Changing a nanobody against an SprT-like family protein

The target is an SprT-like family protein from the FCB group: MNIPSAEYFEVFLDKIYHCKKPFEVKVRDRMPKTRMGSYSPSFYRINIYSKWIVACPLEEIAIHEYAHHIHWTEHEGHRRKGDDRMHGKNFWRIYSALMSNAIRLGLYNDNLIEDIVTK

The starting nanobody, numbered sequentially along its chain: QVQLVESGGGSVQAGGSLRLSCAASGTTDSIKSIGWFRQAPGKEREGVAALYIQTGRTYYADSVKGRFTVSLDNAKNTVYLQMNSLKPEDTALYYCAAFIPRYSDSDSLGPKKYWGQGTQVTVSA

Backbone model:
């Protein structure tokens, strides 16, 4: 099976960066029209909509939502304005830092195409 | 705006092979992935394979892994699905879809989706 468990993502994200506030991951076997993932600040919950794997690697979705958790809990994301709006400058700084760290630590790699068949 | 045209469907006996094509045209520079889906009568549409354009990574559903291969011809803006060792349970209407990331400052949005018309694959026992 190609869909990792919620525990896989919780460990994966914690290895990238240990946030002082706890979080949980839910892996939902769904493909909502408007979201590949979501973050629920009230529950510190990251949702990964796993059928979206056809559009985006699930680890990337997980890192995106983790950036919301860190922005909300360790920065000024709860203010939701200016550089701290949902996808504002500070969110993207956090996301970029997480992505960089994941790559540096060898936790997230792009796979090379091993079996590309050309005509 | 993106247009997708599938071709290459048909009938084949079990154990046979087919290659589906998905030709993309329009504003294709923003496409993050091209995915292949299938829908059999009475079943929900399922994703079977995807190619992430920027990185070249691929995804395969467990039911087709090792038998199906997705590839890209950049010169023709065409994604192929090579289907080998076909089984009767592979019988379905096959669609390609293109996905473009979208985000807004007020919330997260899913990717913009463009669908082809579908091409029928029928595998006889």
């Amino acid at each position: 099976m190609n869909i990792p468990s919620a525990e896989y993502f919780e460990v994966f994200l914690d290895k990238i960066y240990h946030c002082k506030k706890p979080f949980e991951v839910k892996v939902r076997d769904r493909m909502p029209k408007t979201r590949m993932g979501s973050y629920s600040p009230s529950f510190y919950r990251i949702n990964i909509y796993s059928k979206w794997i056809v559009a985006c690697p699930l680890e990337e979705i997980a890192i995106h939502e983790y950036a919301h958790h860190i922005h909300w809990t360790e920065h000024e994301g709860h203010r939701r304005k200016g550089d701290d709006r949902m996808h504002g400058k500070n969110f993207w700084r956090i996301y970029s830092a997480l992505m960089s760290n994941a790559i540096r630590l060898g936790l997230y790699n792009d796979n090379l195409i091993e079996d590309i068949v050309t005509k | 705006q993106v247009q997708l045209v599938e071709s290459g469907g048909g009938s084949v006996q079990a154990g046979g092979s087919l290659r589906l094509s998905c030709a993309a045209s329009g504003t294709t520079d923003s496409i993050k992935s091209i995915g292949w889906f299938r829908q059999a009568p009475g079943k929900e549409r399922e994703g079977v394979a995807a190619l992430y354009i920027q990185t070249g990574r691929t995804y395969y559903a467990d039911s087709v892994k090792g038998r199906f291969t997705v590839s890209l011809d950049n010169a023709k803006n065409t994604v192929y699905l090579q289907m080998n060792s076909l089984k009767p349970e592979d019988t379905a209407l096959y669609y390609c879809a293109a996905f473009i990331p979208r985000y807004s400052d007020s919330d997260s949005l899913g990717p913009k989706k463009y669908w082809g018309q579908g091409t029928q694959v029928t595998v006889s026992a």

However plausible they look, the structures and binding effects described here are predictions, not measurements.

The first step changes nanobody Tyr52 to Val in CDR2, and predicted affinity decreases sharply. The tyrosine lies against target Cys56 and Pro57 and hydrogen-bonds to the backbone of target Ile53. With valine, the nanobody cannot be placed reliably on the target, presumably because such a short side chain replaces neither the ring nor the hydroxyl. The starting sequence remains the working design.

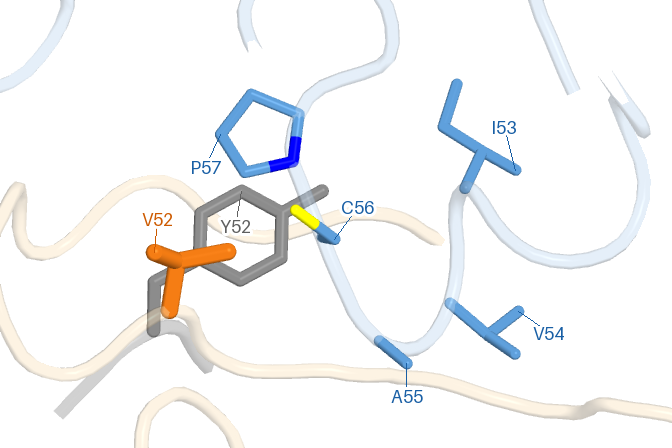
Tyr52 to Val, with the old side chain in gray, the new one in orange and target residues Ile53 through Pro57 in blue. In every panel, a dashed line is a polar contact in that particular model; only those that persist from model to model count as bonds in the text.

Changing Ser108 to Gln in CDR3 leaves predicted affinity about where it was. Serine only grazes target Thr34, Arg35 and His87, and glutamine grazes the first two. The longer side chain finds no firm partner, and the change is not kept.

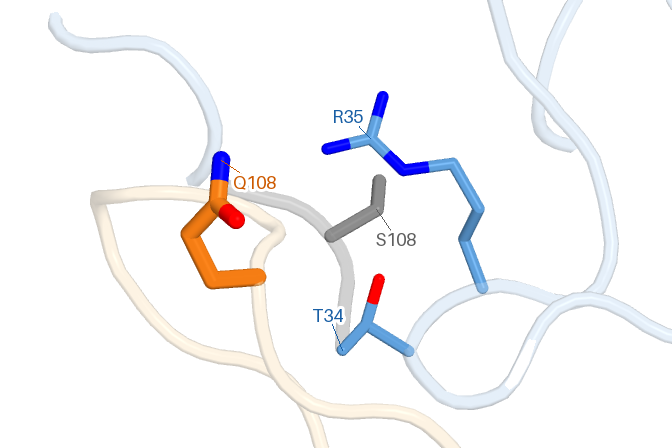
Ser108 to Gln near target Thr34 and Arg35, with the old binder laid onto the new pose.

Next door, Asp107 to Asn also has a neutral predicted effect. Aspartate rests against target Met86, whereas asparagine just brushes target His87. Neither the negative charge nor the methionine contact seems to count for much in this pose, and Asp107 stays.

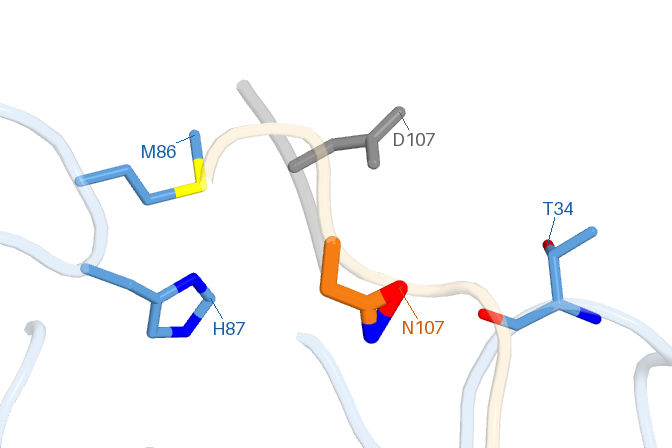
Asp107 to Asn, shown with target Thr34, Met86 and His87.

With Ile100 to Thr, also in CDR3, the modelled interface deteriorates. Neither residue touches the target consistently, yet nanobody Tyr103 leaves target His64, and the hydrogen bonds from nanobody Ser104 and Asp62 to target His87 and Met1, respectively, disappear. Isoleucine may support the shape of the loop from within, something the smaller, more polar threonine would do less well. It is retained.

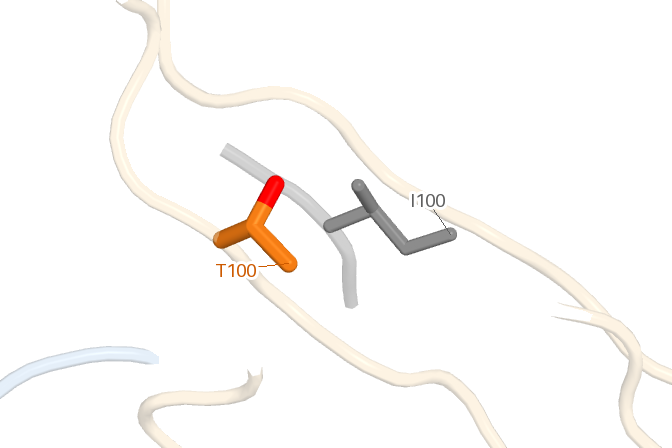
Ile100 to Thr, with no target residue close enough to draw.

Gly56 to Met in CDR2 ranks about level with the working design. The position has no lasting target contact with or without a side chain. Nanobody Asp62 loses its hydrogen bond to the backbone of target Met1, apparently at little cost, and the methionine is not adopted.

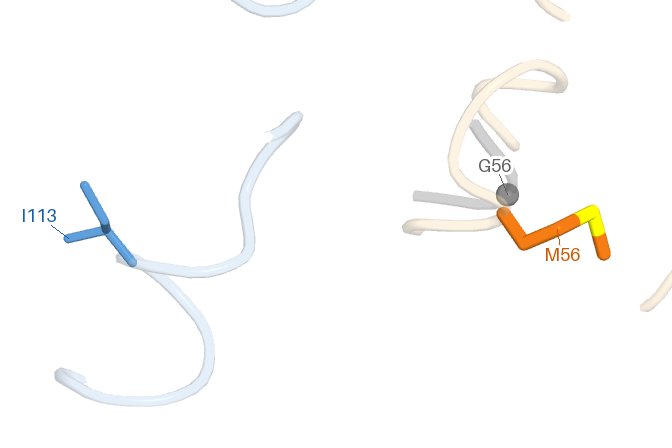
Gly56 to Met, shown with target Ile113.

The next step, Phe99 to Ser in CDR3, is expected to reduce affinity severely. The phenyl ring sits against target Trp52, Val54 and Ala55, a hydrophobic patch that a small polar side chain would probably leave uncovered. No dependable pose emerges for the serine variant, so Phe99 stays.

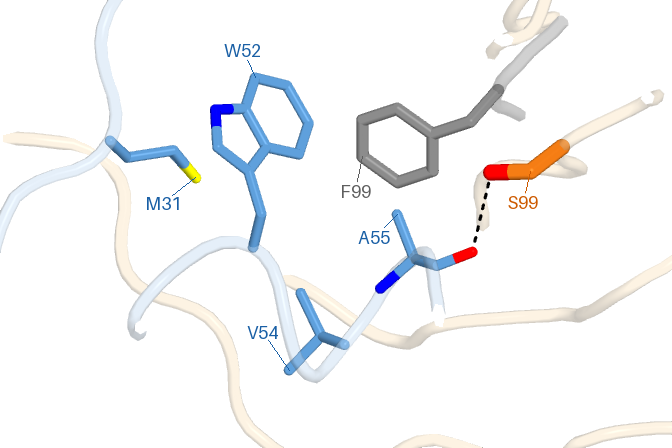
Phe99 to Ser beside target Met31, Trp52, Val54 and Ala55.

Back in CDR2, Tyr52 to Phe ranks worse. The ring still lies on target Cys56 and Pro57 and now meets Ala55, but without a hydroxyl it cannot bond to the backbone of target Ile53. Nanobody Lys32 also loses contact with target Cys56. The setback is milder than with valine, which suggests that ring and hydroxyl each contribute. Tyrosine is kept.

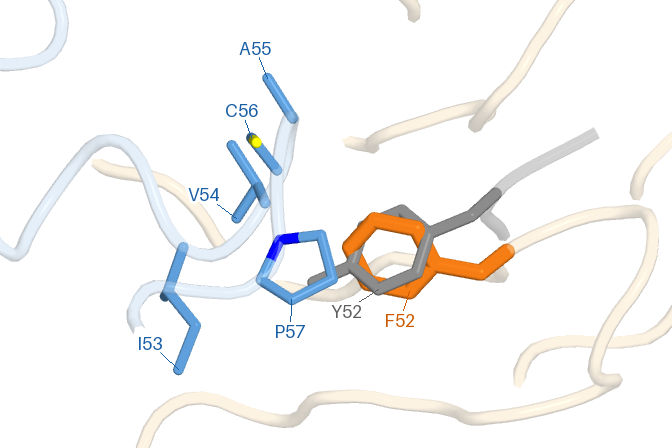
Tyr52 to Phe against the target stretch from Ile53 to Pro57.

When Thr55 is changed to Ser in the same loop, predicted affinity increases. Threonine simply rests on target Asp110, while serine hydrogen-bonds to it, and nanobody Arg57 gains a salt bridge to the same carboxylate. Removing the methyl may let these polar groups approach more favorably. Nanobody Lys32 and Tyr52 also pick up target Leu112 and Met1, respectively, although the bond from Asp62 to Met1 goes. Ser55 enters the working design.

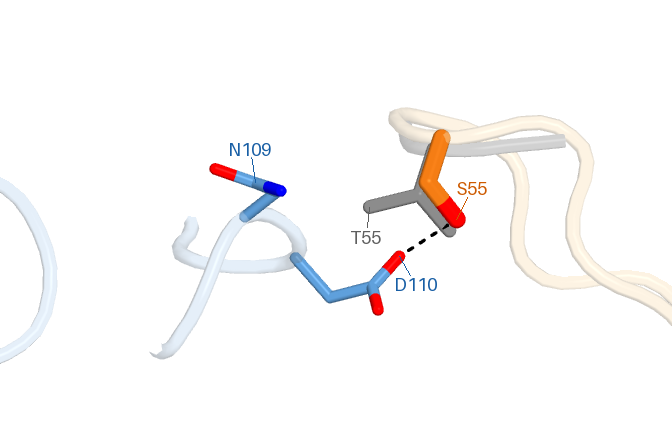
Thr55 to Ser near target Asn109 and Asp110, with the old binder laid onto the new pose.

For Tyr103 to Asp in CDR3, the predicted effect is negative. Tyrosine lies against target His64, Trp92 and Asp115, and aspartate holds on to none of them. It is probably too short, and its charge may be unwelcome near Asp115. Nanobody Tyr52 gains packing against target Ile53, but the recently acquired Ser55 hydrogen bond and the contact of Lys32 with target Leu112 are lost. The change is dropped.

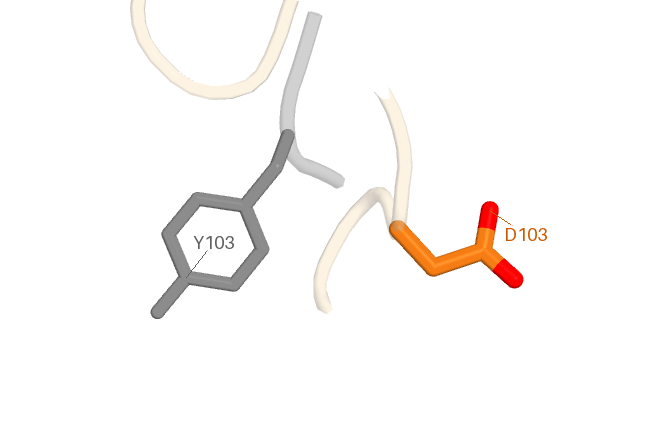
Tyr103 to Asp, with the old binder laid onto the new pose and no target residue near enough to draw.

Thr58 to Val in CDR2 is expected to reduce affinity. Threonine only skims target Met1, and valine makes no sustained contact, but the pose shifts, separating nanobody Lys32 from target Leu112 and nanobody Tyr52 from target Met1. The direct contacts do not explain why trading a hydroxyl for a methyl should matter here. Thr58 remains.

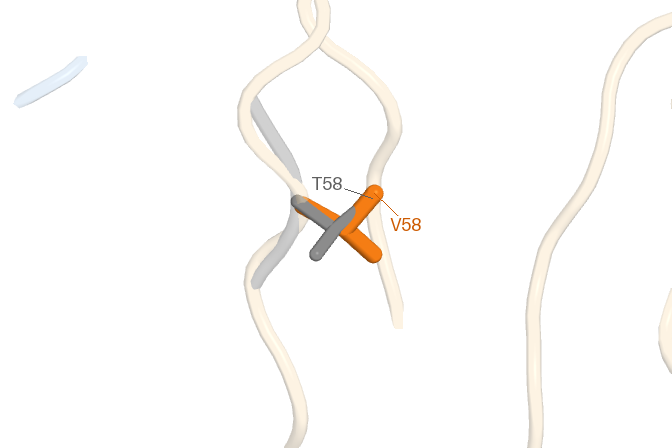
Thr58 to Val, with the old binder overlaid on the new pose and no target residue within drawing range.

In CDR1, Lys32 to Tyr makes no appreciable difference to predicted affinity. Lysine forms salt bridges with target Glu60 and Asp115, bonds to the backbone of Asp110 and touches Pro57 and Leu112. Tyrosine instead hydrogen-bonds to Glu60 and lies on Cys56 and Pro57. Nanobody Ser55 and Arg57 lose their links to target Asp110, and Tyr52 trades target Met1 for Ala55. The new packing may offset the lost polar interactions, but the working design keeps lysine.

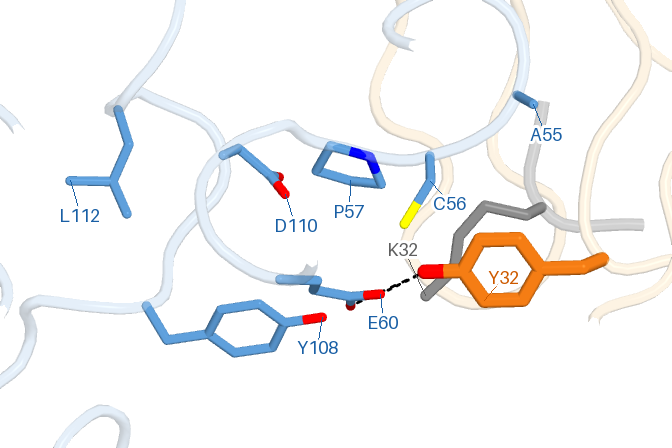
Lys32 to Tyr among target residues including Cys56, Pro57, Glu60, Asp110 and Leu112.

With Pro111 to Phe in CDR3, the modelled interface improves greatly. Proline touches target Met36 and Trp52. Phenylalanine keeps both, extends to target Thr34, Arg35 and Ala55, and makes a main-chain hydrogen bond with the Thr34 backbone. The ring probably fills space that proline leaves open, and replacing proline also supplies a backbone NH and frees the loop's geometry.

The pose shifts as well. Nanobody Phe37 now meets target Trp52, Tyr103 reaches target His87, and framework Glu44 forms a salt bridge with target Lys51. The Ser55 bond to target Asp110 is given up, along with the contacts from Lys32 to target Leu112 and from Tyr52 to target Met1. Phe111 joins Ser55 in the working design.

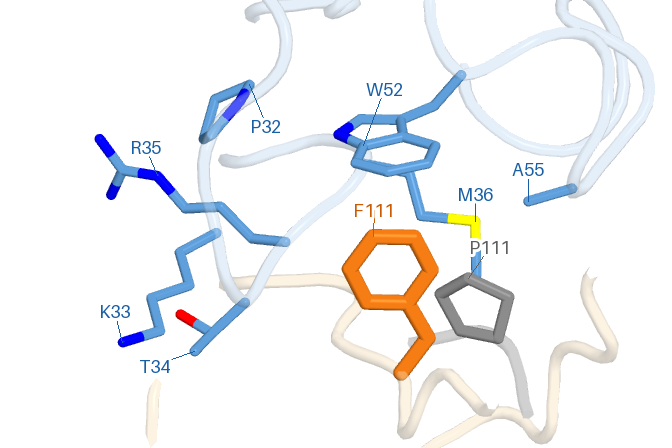
Pro111 to Phe, shown with target Pro32 through Met36, Trp52 and Ala55.

On this background, Lys32 to Met ranks about the same. Methionine preserves the contact with target Cys56 but cannot form the salt bridge to Glu60. Nanobody Ser33 gains a bond to the backbone of target Ala55, while Phe37 loses target Trp52. As with tyrosine, the positive charge looks dispensable, though removing it brings no advantage, and Lys32 stays.

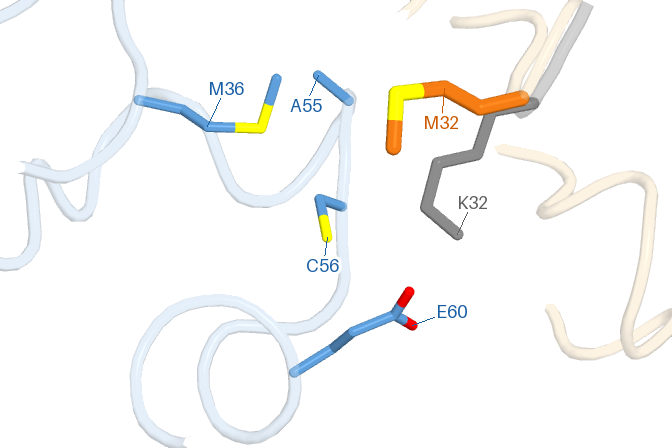
Lys32 to Met near target Met36, Ala55, Cys56 and Glu60.

Asp107 to Ser is expected to enhance affinity. In the current pose, aspartate pairs its backbone with that of target Tyr39, lies against Tyr39 and Met86, and forms a salt bridge with target Arg80. Serine gives up Arg80 and Met86 but retains the Tyr39 interactions, adds a side-chain hydrogen bond to the Tyr39 backbone and touches target His68. The backbone of nanobody Asp105 now bonds to Arg80. A small hydrogen-bond donor seems to suit this target strand better than a carboxylate does. Asparagine was tried before the pose shifted, so it is not a direct comparison. Ser107 is carried forward.

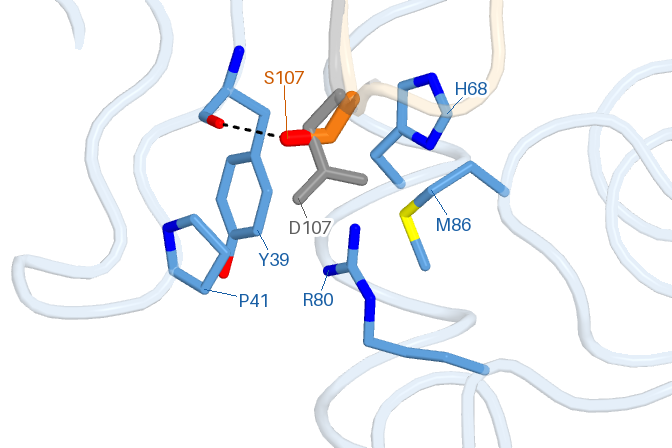
Asp107 to Ser with target Tyr39, Pro41, His68, Arg80 and Met86.

Changing Phe99 to Lys has a strongly negative predicted effect. The ring that covers target Trp52, Val54 and Ala55 is gone, and no trustworthy binding arrangement is found. Lysine is much longer than serine, but it likewise lacks a flat hydrophobic face, and it would bring a charge into a nonpolar site. Phenylalanine is retained.

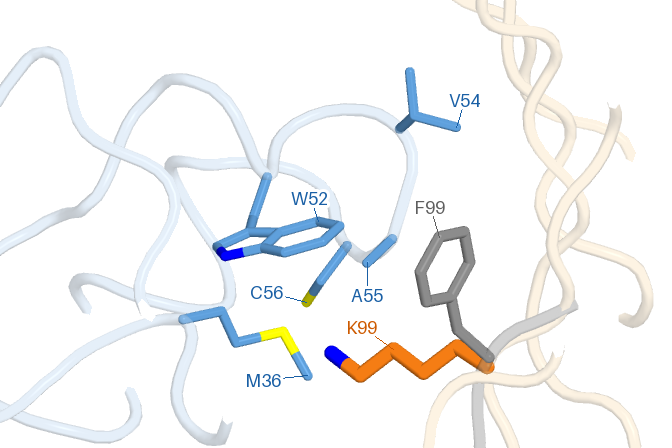
Phe99 to Lys near target Trp52, Val54 and Ala55, with the variant laid onto the earlier design's pose.

The best design overall combines Thr55 to Ser, Asp107 to Ser and Pro111 to Phe. It ranks far better than the start, and its interface is predicted with confidence.

Its sequence is: QVQLVESGGGSVQAGGSLRLSCAASGTTDSIKSIGWFRQAPGKEREGVAALYIQSGRTYYADSVKGRFTVSLDNAKNTVYLQMNSLKPEDTALYYCAAFIPRYSDSSSLGFKKYWGQGTQVTVSA

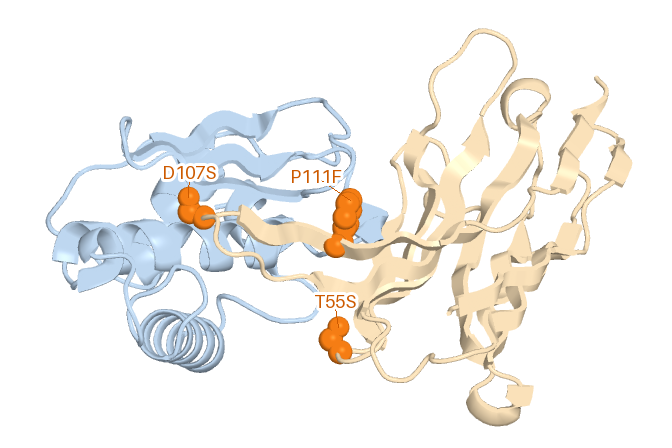
The whole final complex, with the target in pale blue, the nanobody in pale orange and the side chains that differ from the start as orange spheres.

The predictions favor a binder that surrounds the target stretch from Trp52 to Pro57 with aromatic side chains. Nanobody Phe99 covers target Trp52, Val54 and Ala55, and Phe111 links that patch to target Thr34 through Met36. Nanobody Tyr52 offers both a ring for target Cys56 and Pro57 and a hydroxyl for the Ile53 backbone. Nanobody Phe37 and Tyr59 also line this region, though neither was varied. Further along CDR3, Tyr103 provides another favored ring, against target His64, His87 and Trp92.

They also favor a CDR3 that runs backbone to backbone with target Thr34 through Tyr39, using nanobody Ser107, Leu109 and Phe111, with a small hydroxyl side chain at 107. Serine is preferred to threonine at nanobody position 55, although its hydrogen bond does not persist in the final pose. Nanobody positions 32, 56 and 108 tolerate the changes tried without predicted gain. The things to avoid are small or charged replacements for the nanobody rings at 52, 99 and 103, loss of the Tyr52 hydroxyl, and the assumption that residues such as Ile100 and Thr58 are free to change because they hardly meet the target.